Reading substitutions in a nanobody against a CENP-V/GFA domain protein

The target is a CENP-V/GFA domain-containing protein from Eurotiales: MSTSQKLQSALPYNGSCHCGFIQYVAVIPLPPVKALSPDQSMPSGARFYNCNCTTCRKMGYFHMRLPDAANQFFVLSPPDLESMSDYRCGSGHVQWLFCPKCGVRCFAAAGPWIKDEISRDLVDKAISPERFEGRERLSVWRMDPAVYLEMKTGYVSINALTIDQDQLHDQSLD

The starting binder is a nanobody, numbered sequentially along its chain: QVQLQESGGGLVQAGGSLRLSCAASGSTISNDFVGWYRQAPGKQREFVAISWDDGTTYAGSVKGRFTISRDNAKNTVYLQMNSLEPEDTAVYYCNVFEYPQYYWGQGTQVTVSA

Computed backbone of the complex, before any changes:
């Protein structure tokens, strides 16, 4: 019996800047949901969109929003967020974080960052397996799940162009 | 495989200066991010400075007082620490990022007395 047909399949994807200094994992529920506007309420799957504002066009940004970013987005490198470049514009609430060396825009965020550890199983899809050899727990930066949803002003948007491309082809993200 | 050894720590009065060194072996650091982090008792390790090519980035708390530099011929990175404050007391670690991993030294203690 095929009830609950629209279960999302959420798998981990590695992303990085061009030189590898910034490295992250996103757990992406697919197939994606279509959105007519970035203001649409939280969907059950990932949303992808282009924003036409000057900031996003000049940065070369292709937005990916995750339905539960606090539990689905983890920064593995660098070990401290302050070592990334942090561009602020408009209200100044959003950190547009990018690599200080190669300049690639990886993600934008606002909210309570915490250091945490995650299981290697979350990234065990054999993409850059040498990175995790011999380690069961990985140190990460993430949004604090206990606080992120309560803030109502929490925000994470990932530049989908920085997802490592061979993973996307394997998942048939056309 | 990359091995890092810090030196130059010690006890210094507030307002004083120290220069830390980090000698690398097992890999050439000229093409890598190299950096300094520190850990005070009971606190998490925190960022101090990084260097890549000719670029540098500093934590806000040390900007203007600390200077990272390196000598690629000696495969060594330095941290010049001026105008030291008691809050700078910590074990200082150097690291090298050689994609995809970070390599860390064992640390050198810096103690700044009031």
């Amino acid at each position: 019996m095929s009830t609950s047909q629209k279960l999302q399949s959420a798998l981990p994807y590695n992303g990085s800047c061009h030189c590898g200094f910034i490295q992250y994992v996103a757990v992406i529920p697919l197939p994606p949901v279509k959105a007519l506007s970035p203001d649409q309420s939280m969907p059950s799957g990932a949303r992808f969109y282009n924003c036409n504002c000057t900031t996003c066009r000049k940065m070369g940004y292709f937005h990916m929003r995750l339905p539960d970013a606090a539990n689905q987005f983890f920064v593995l490198s660098p070990p401290d967020l302050e070592s990334m470049s942090d561009y602020r514009c408009g209200s100044g609430h959003v950190q547009w974080l990018f690599c200080p060396k190669c300049g690639v825009r990886c993600f934008a965020a606002a909210g309570p960052w915490i250091k945490d550890e995650i299981s290697r199983d979350l990234v065990d899809k054999a993409i850059s397996p040498e990175r995790f050899e011999g380690r069961e727990r990985l140190s990460v930066w993430r949004m604090d799940p206990a606080v992120y949803l309560e803030m109502k002003t929490g925000y994470v948007s990932i530049n989908a162009l920085t997802i490592d491309q061979d993973q996307l082809h394997d998942q048939s993200l056309d | 495989q990359v091995q890092l050894q810090e030196s130059g720590g010690g006890l210094v009065q507030a307002g004083g200066s120290l220069r830390l060194s980090c000698a690398a072996s097992g890999s050439t650091i000229s093409n890598d991010f190299v950096g300094w982090y520190r850990q005070a008792p009971g606190k998490q390790r925190e960022f101090v400075a990084i260097s890549w090519d000719d670029g540098t980035t500093y934590a806000g708390s040390v900007k203007g007082r600390f200077t990272i530099s390196r000598d690629n011929a000696k495969n060594t990175v330095y941290l010049q620490m001026n105008s030291l404050e008691p809050e700078d007391t910590a074990v200082y670690y150097c690291n090298v990022f050689e994609y995809p991993q970070y390599y860390w030294g064992q640390g050198t203690q810096v103690t700044v007395s009031a």

Nothing here is measured: every structure and every effect on binding comes from computational prediction.

Problem: Predict the consequence of F33L, in the binder's CDR1, for target engagement.

Solution: Probably much weaker engagement. In the starting design, F33 rests against the target's F21 and K101, and with leucine the model cannot place the binder with confidence. A flat ring likely suits the neighboring ring and the lysine's hydrocarbon stem better than a branched chain does. The starting design remains the current lead.

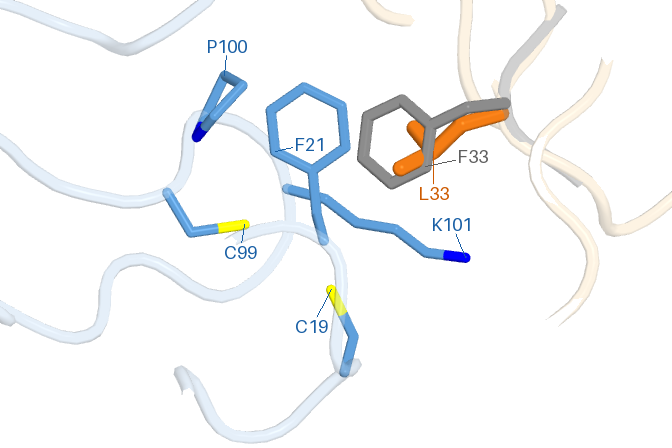
F33L beside target F21, P100 and K101, with the old side chain gray, the new one orange and target residues blue. Here and below, any dashes link polar atoms that lie close in one sampled model; the text follows the consensus of the predictions, so the two can differ.

Problem: Is predicted binding impaired by F33E in the binder?

Solution: Yes, impaired, and the candidate is dropped. Glutamate might in principle pair with target K101, but no reliable pose emerges to show this. A charged group is presumably a poor replacement for the ring lying against target F21.

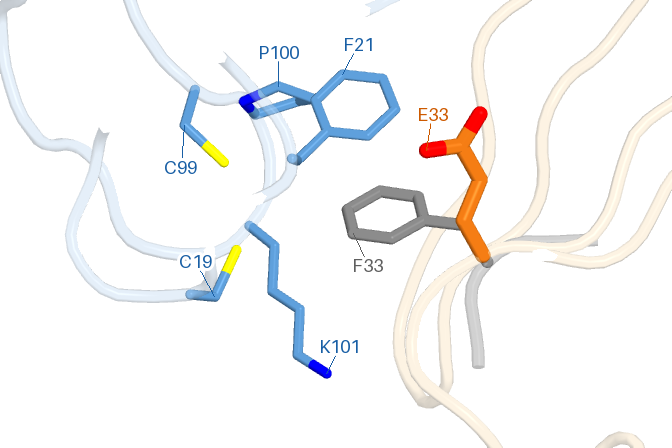
F33E, laid onto the earlier design's pose, near target F21 and K101.

Problem: In what direction, if any, would the binder substitution F33V move binding to the target?

Solution: Sharply downward, by prediction. The binder's placement is again uncertain. Valine is hydrophobic but short, and probably cannot span target F21 and K101 as phenylalanine does. F33 stays.

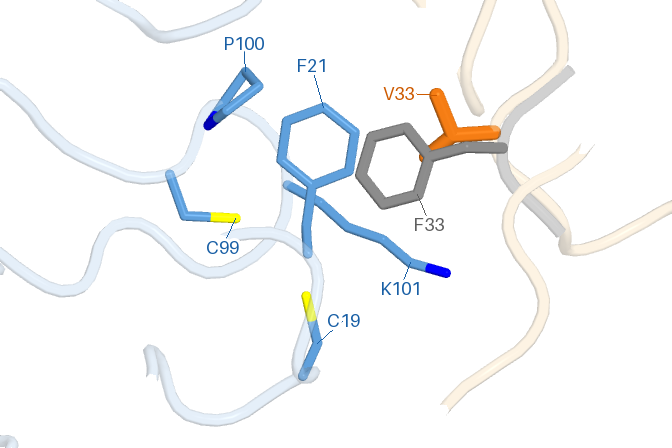
F33V near target F21, P100 and K101.

Problem: Is binding gained or reduced with P100I, in the binder's CDR3?

Solution: Reduced, the model predicts. The binder's P100 sits against the helical target residues E130 and R131, whereas the isoleucine candidate has no dependable pose. Proline restricts the backbone, so it may hold CDR3 in a useful shape. The current lead keeps it.

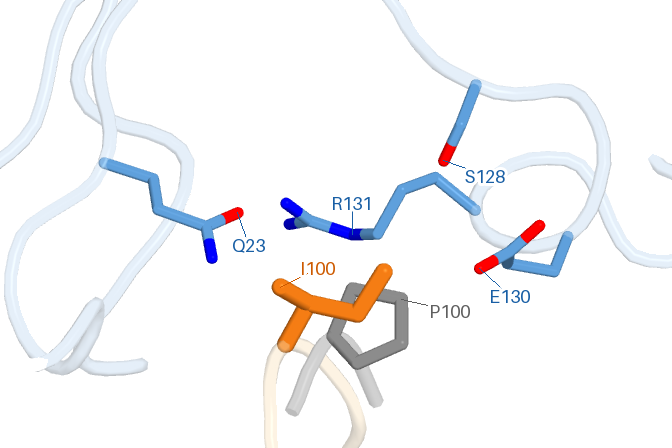
P100I near target Q23, E130 and R131.

Problem: Predict the consequence of Y58N, in the binder's CDR2, for target engagement.

Solution: Probably stronger engagement. Tyrosine only grazes the target's E82, and the smaller, polar asparagine does the same, so the contacts do not explain the gain. This candidate becomes the current lead, and N58 is carried forward.

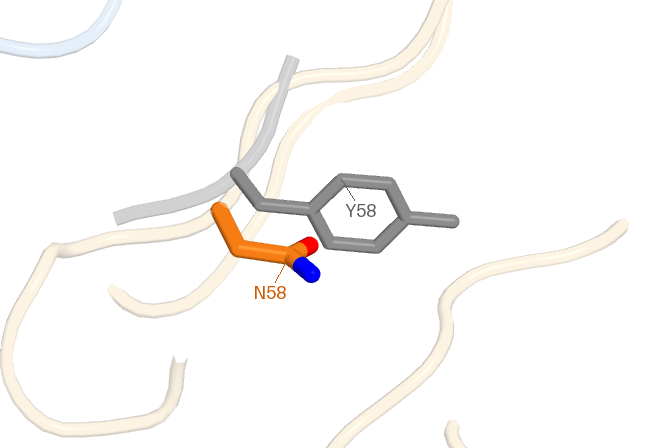
Y58N, with no target residue close enough to be drawn.

Problem: Is predicted binding impaired by T57E in the binder's CDR2 together with Y99G in its CDR3?

Solution: Yes, severely. In the current lead, T57 brushes target E82 and Y99 leans on target G20; the candidate has no trustworthy pose. The new glutamate could repel E82, while glycine removes a ring and may loosen the loop. Their effects cannot be separated, and neither is kept.

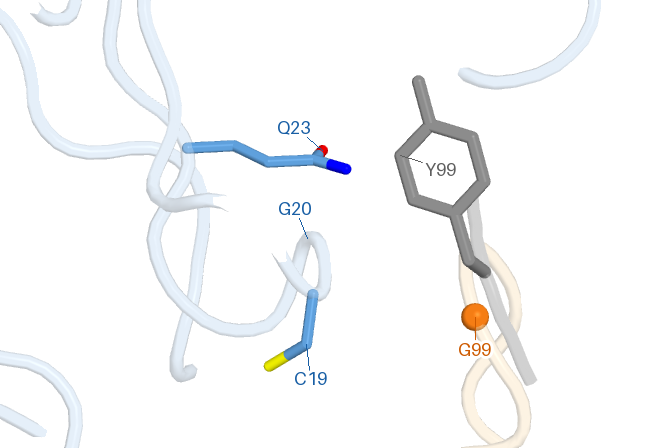
Y99G near target C19, G20 and Q23.

Problem: In what direction, if any, would I50Q in the binder's CDR2, combined with Q101L in its CDR3, move binding to the target?

Solution: Upward, by prediction. I50 lies against target F21 and S83; Q50 gives up F21 but stays on S83 and adds a hydrogen bond to its backbone. Position 101 makes the opposite trade, exchanging a hydrogen bond to the backbone of target E130 for leucine packing against E130 and R131, whose side chains have nonpolar stems.

Elsewhere, the binder's F33 leaves target C19 and meets target P100, and the binder's Y102 loses its hydrogen bond to target S77. Neither substitution can take the credit alone, and both enter the current lead.

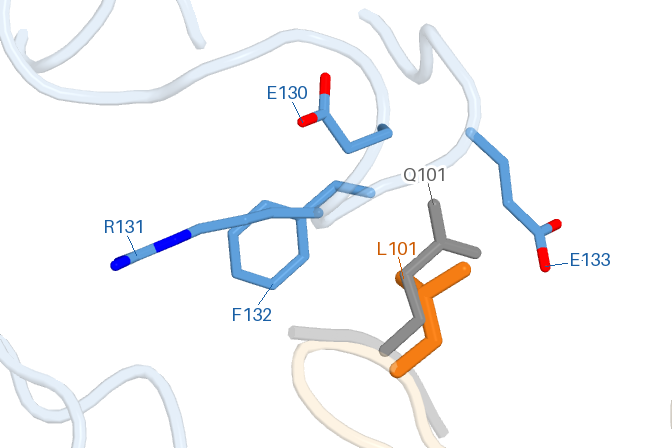
Q101L near target E130, R131 and E133.

Problem: Is binding gained or reduced with F33Q in the binder?

Solution: Greatly reduced, the model predicts. F33 now touches target F21, P100 and K101, and glutamine leaves the docking unresolved. An amide is uncharged, but it probably offers too little nonpolar surface for this patch. The current lead stands.

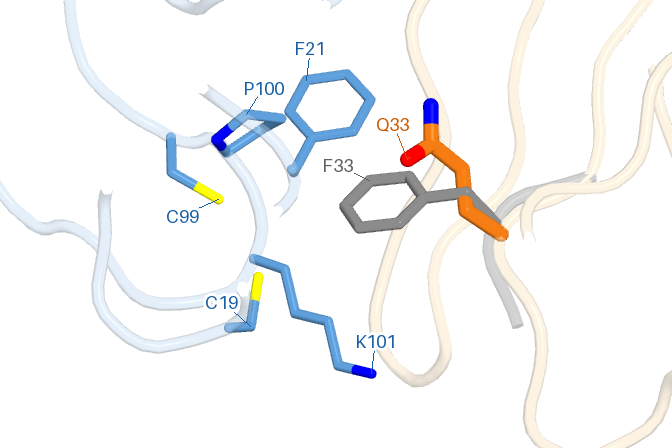
F33Q, laid onto the earlier design's pose, near target F21, P100 and K101.

Problem: Predict the consequence of Y99S, in the binder's CDR3, for target engagement.

Solution: Probably weaker engagement. Tyrosine covers target G20, whereas serine only skims C19 and G20, and the binder's adjacent P100 loses contact with target E130. Glycine leaves the target's backbone exposed, and a broad ring likely covers that surface better than a small side chain can. Y99 is retained.

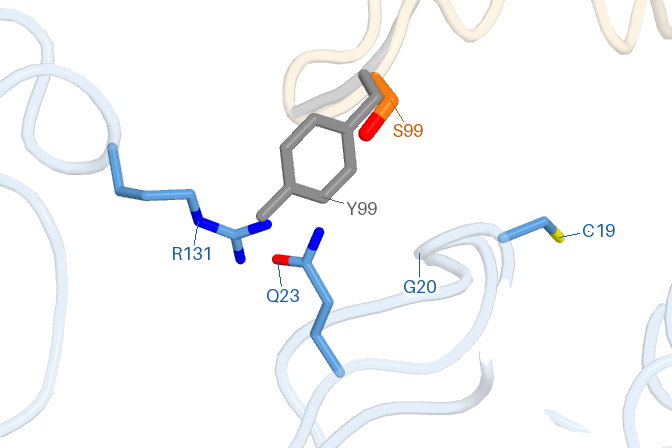
Y99S near target C19, G20, Q23 and R131.

Problem: Is predicted binding impaired by Y102H, in the binder's CDR3?

Solution: Not at all; it is greatly enhanced. Y102 lies along target P78 and P79. Histidine keeps P79, trades P78 for F21, and restores a hydrogen bond to S77 on a target strand. Its compact ring, with nitrogens available for hydrogen bonding, seems to serve both the polar and the nonpolar parts of this site. H102 joins N58, Q50 and L101 in the current lead.

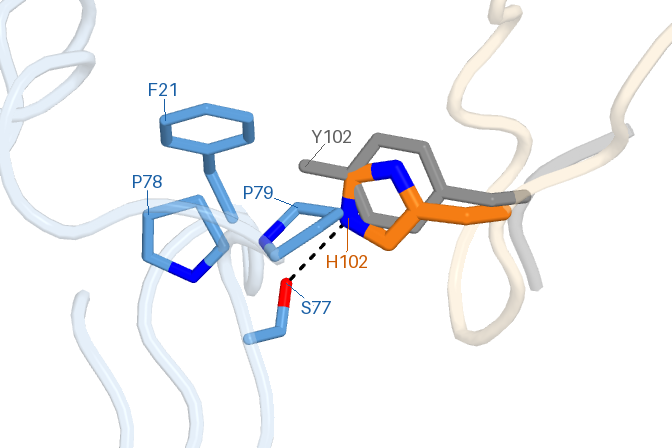
Y102H among target F21, S77, P78 and P79.

Problem: With H102 in place, in what direction, if any, would the binder substitution F33Q move binding to the target?

Solution: Steeply downward once more, by prediction. The ring's contacts with target F21, P100 and K101 give way to an uncertain pose. The improvement in CDR3 apparently cannot make up for losing this ring, so F33 remains.

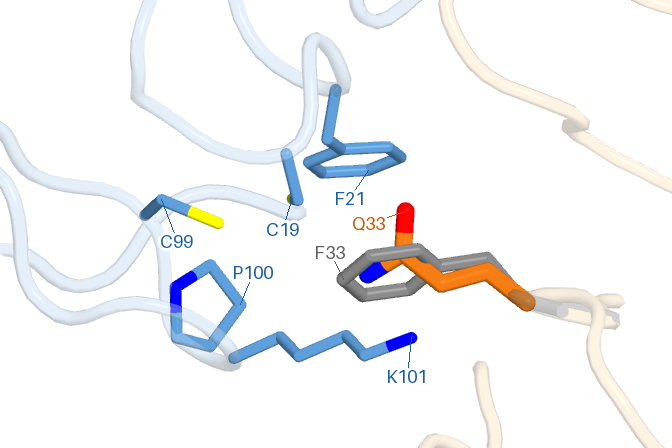
F33Q, superposed on the earlier design's pose, beside target F21, P100 and K101.

Problem: Is binding gained or reduced with F97W and H102M together, both in the binder's CDR3?

Solution: Much reduced, the model predicts. F97 sits on target G20 and F21, while H102 touches F21 and P79 and bonds to S77. The candidate cannot be placed reliably. Tryptophan adds bulk, and methionine lacks histidine's ring and hydrogen-bonding nitrogens, but this pair does not reveal which matters more. Both are discarded.

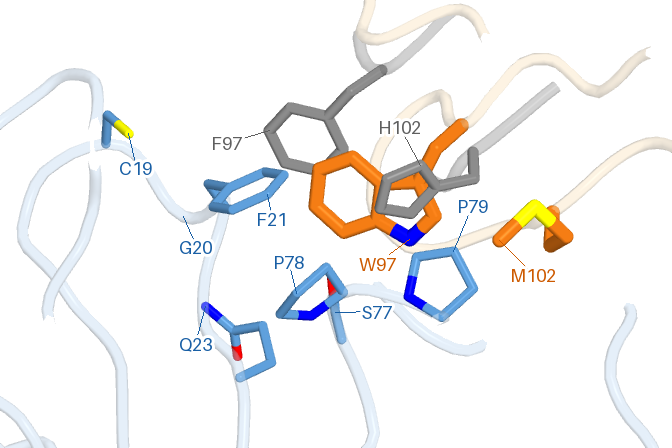
F97W and H102M near target G20, F21, S77 and P79.

Problem: Predict the consequence of D53W in the binder's CDR2, plus P100T in its CDR3, for target engagement.

Solution: Probably far weaker engagement. D53, which forms a salt bridge with target K101 in the starting design, only just reaches it in the current lead. The binder's P100 rests on target R131 and makes a backbone hydrogen bond to target Q23. No convincing pose survives the pair. Losing proline may be costly, as P100I suggests, but the bulky tryptophan could also be responsible. Neither is carried forward.

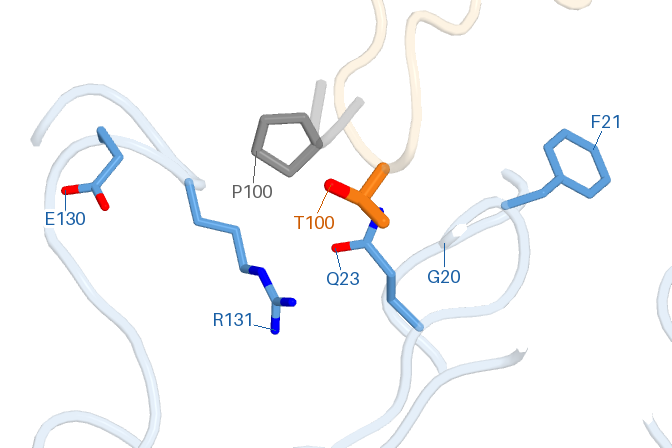
P100T, laid onto the earlier design's pose, near target Q23, E130 and R131.

Problem: Is predicted binding impaired by W52A, in the binder's CDR2?

Solution: Yes, heavily. W52 presses against the target loop residues P100 and K101, and with alanine the model finds no secure placement. A large aromatic face suits both a proline ring and a lysine, and a methyl group likely leaves them uncovered. W52 stays.

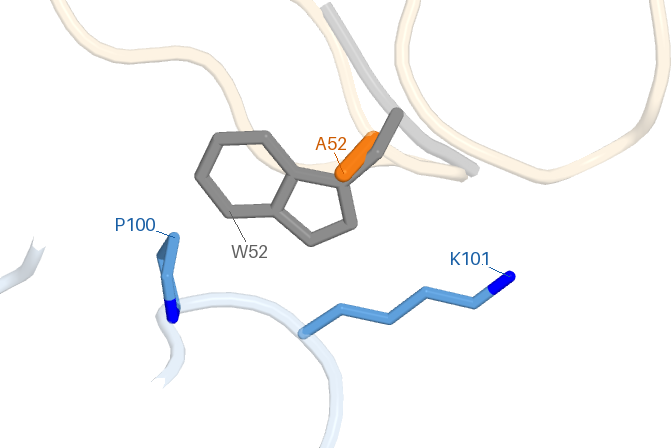
W52A beside target P100 and K101.

Problem: In what direction, if any, would the binder substitution H102Q move binding to the target?

Solution: Far downward, by prediction. Glutamine preserves the hydrogen bond to target S77 and the contact with P79, but loses F21. The hydrogen bond alone therefore seems insufficient. Since tyrosine also misses F21 and fares much worse than histidine, the likely requirement is a ring small enough to fit against F21 while reaching S77. H102 is kept.

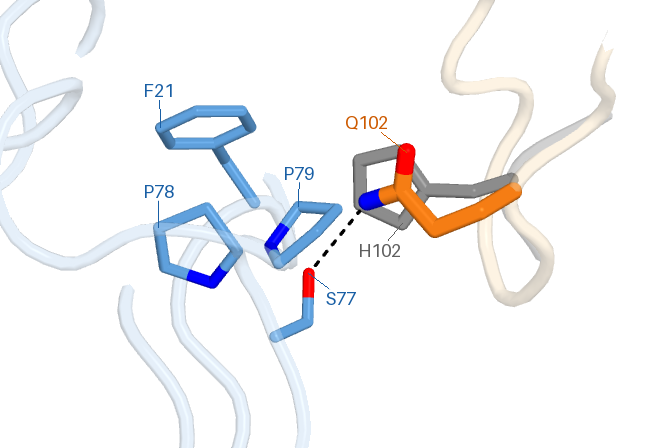
H102Q among target F21, S77, P78 and P79.

Problem: Is binding gained or reduced when F33L is made in the binder's current lead?

Solution: Reduced, the model predicts, though less drastically than in the starting design. This time there is a pose to inspect. Leucine still touches target F21 but loses target P100 and K101, and the binder's L101 slips off target R131. This supports the inference that phenylalanine spans a wider patch than leucine can. F33 is retained.

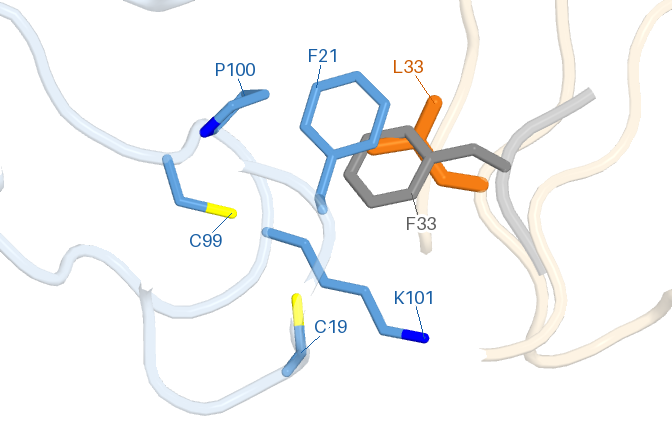
F33L near target F21, P100 and K101.

Problem: Predict the consequence of F97W alone, in the binder's CDR3, for target engagement.

Solution: Probably much weaker engagement. Tryptophan touches target G20 and F21 just as phenylalanine does, so the contacts do not account for the loss; the larger ring may simply fit less well. This substitution is harmful enough by itself that the earlier pair says little about H102M. F97 stays.

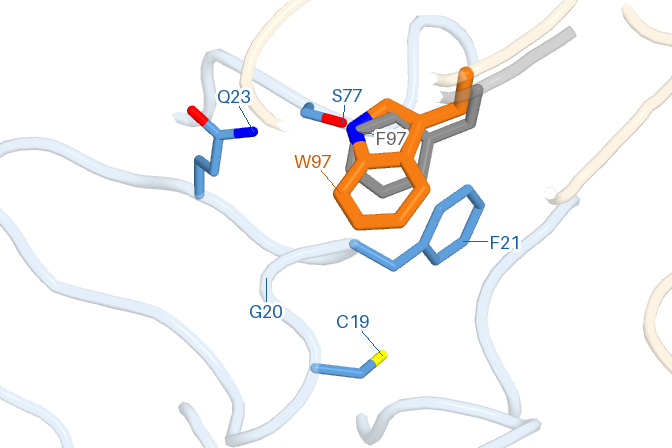
F97W near target G20, F21, Q23 and S77.

The best design overall carries I50Q, Y58N, Q101L and Y102H. Its interface is modelled with confidence, and it is predicted to bind far better than the starting design.

Its sequence is: QVQLQESGGGLVQAGGSLRLSCAASGSTISNDFVGWYRQAPGKQREFVAQSWDDGTTNAGSVKGRFTISRDNAKNTVYLQMNSLEPEDTAVYYCNVFEYPLHYWGQGTQVTVSA

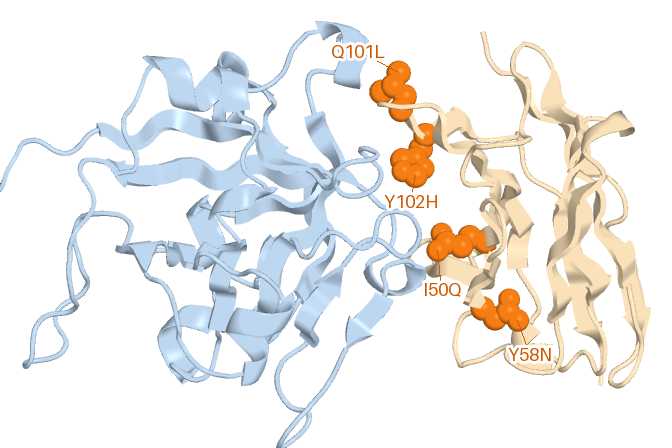
The whole final complex, with the target pale blue, the binder pale orange and the side chains that differ from the start as orange spheres.

For this target, the predictions favor well-fitted rings around a patch of loops. The binder's F33 spans target F21, P100 and K101, with W52 also covering the latter two. Binder F97 lies on target G20 and F21, and Y99 on G20. At binder position 102, histidine is the best residue tried, combining contact with target F21 and P79 with a hydrogen bond to S77.

Around that core, the predictions favor proline at binder position 100, against target Q23 and R131, and asparagine at 58 for reasons that remain unclear. They favor Q50 and L101 as a pair, the first bonding to the backbone of target S83 and the second ending up against R131 and E133. The binder's framework also takes part, though it goes untested: Y37 and W104 meet target P79, F47 meets D80, E82 and S83, and the backbone of G60 bonds to E82.

The predictions argue against aliphatic or polar replacements for the binder's F33, small side chains at 52 or 99, tryptophan at 97, giving up proline at 100, and a residue at 102 that keeps the hydrogen bond but loses target F21.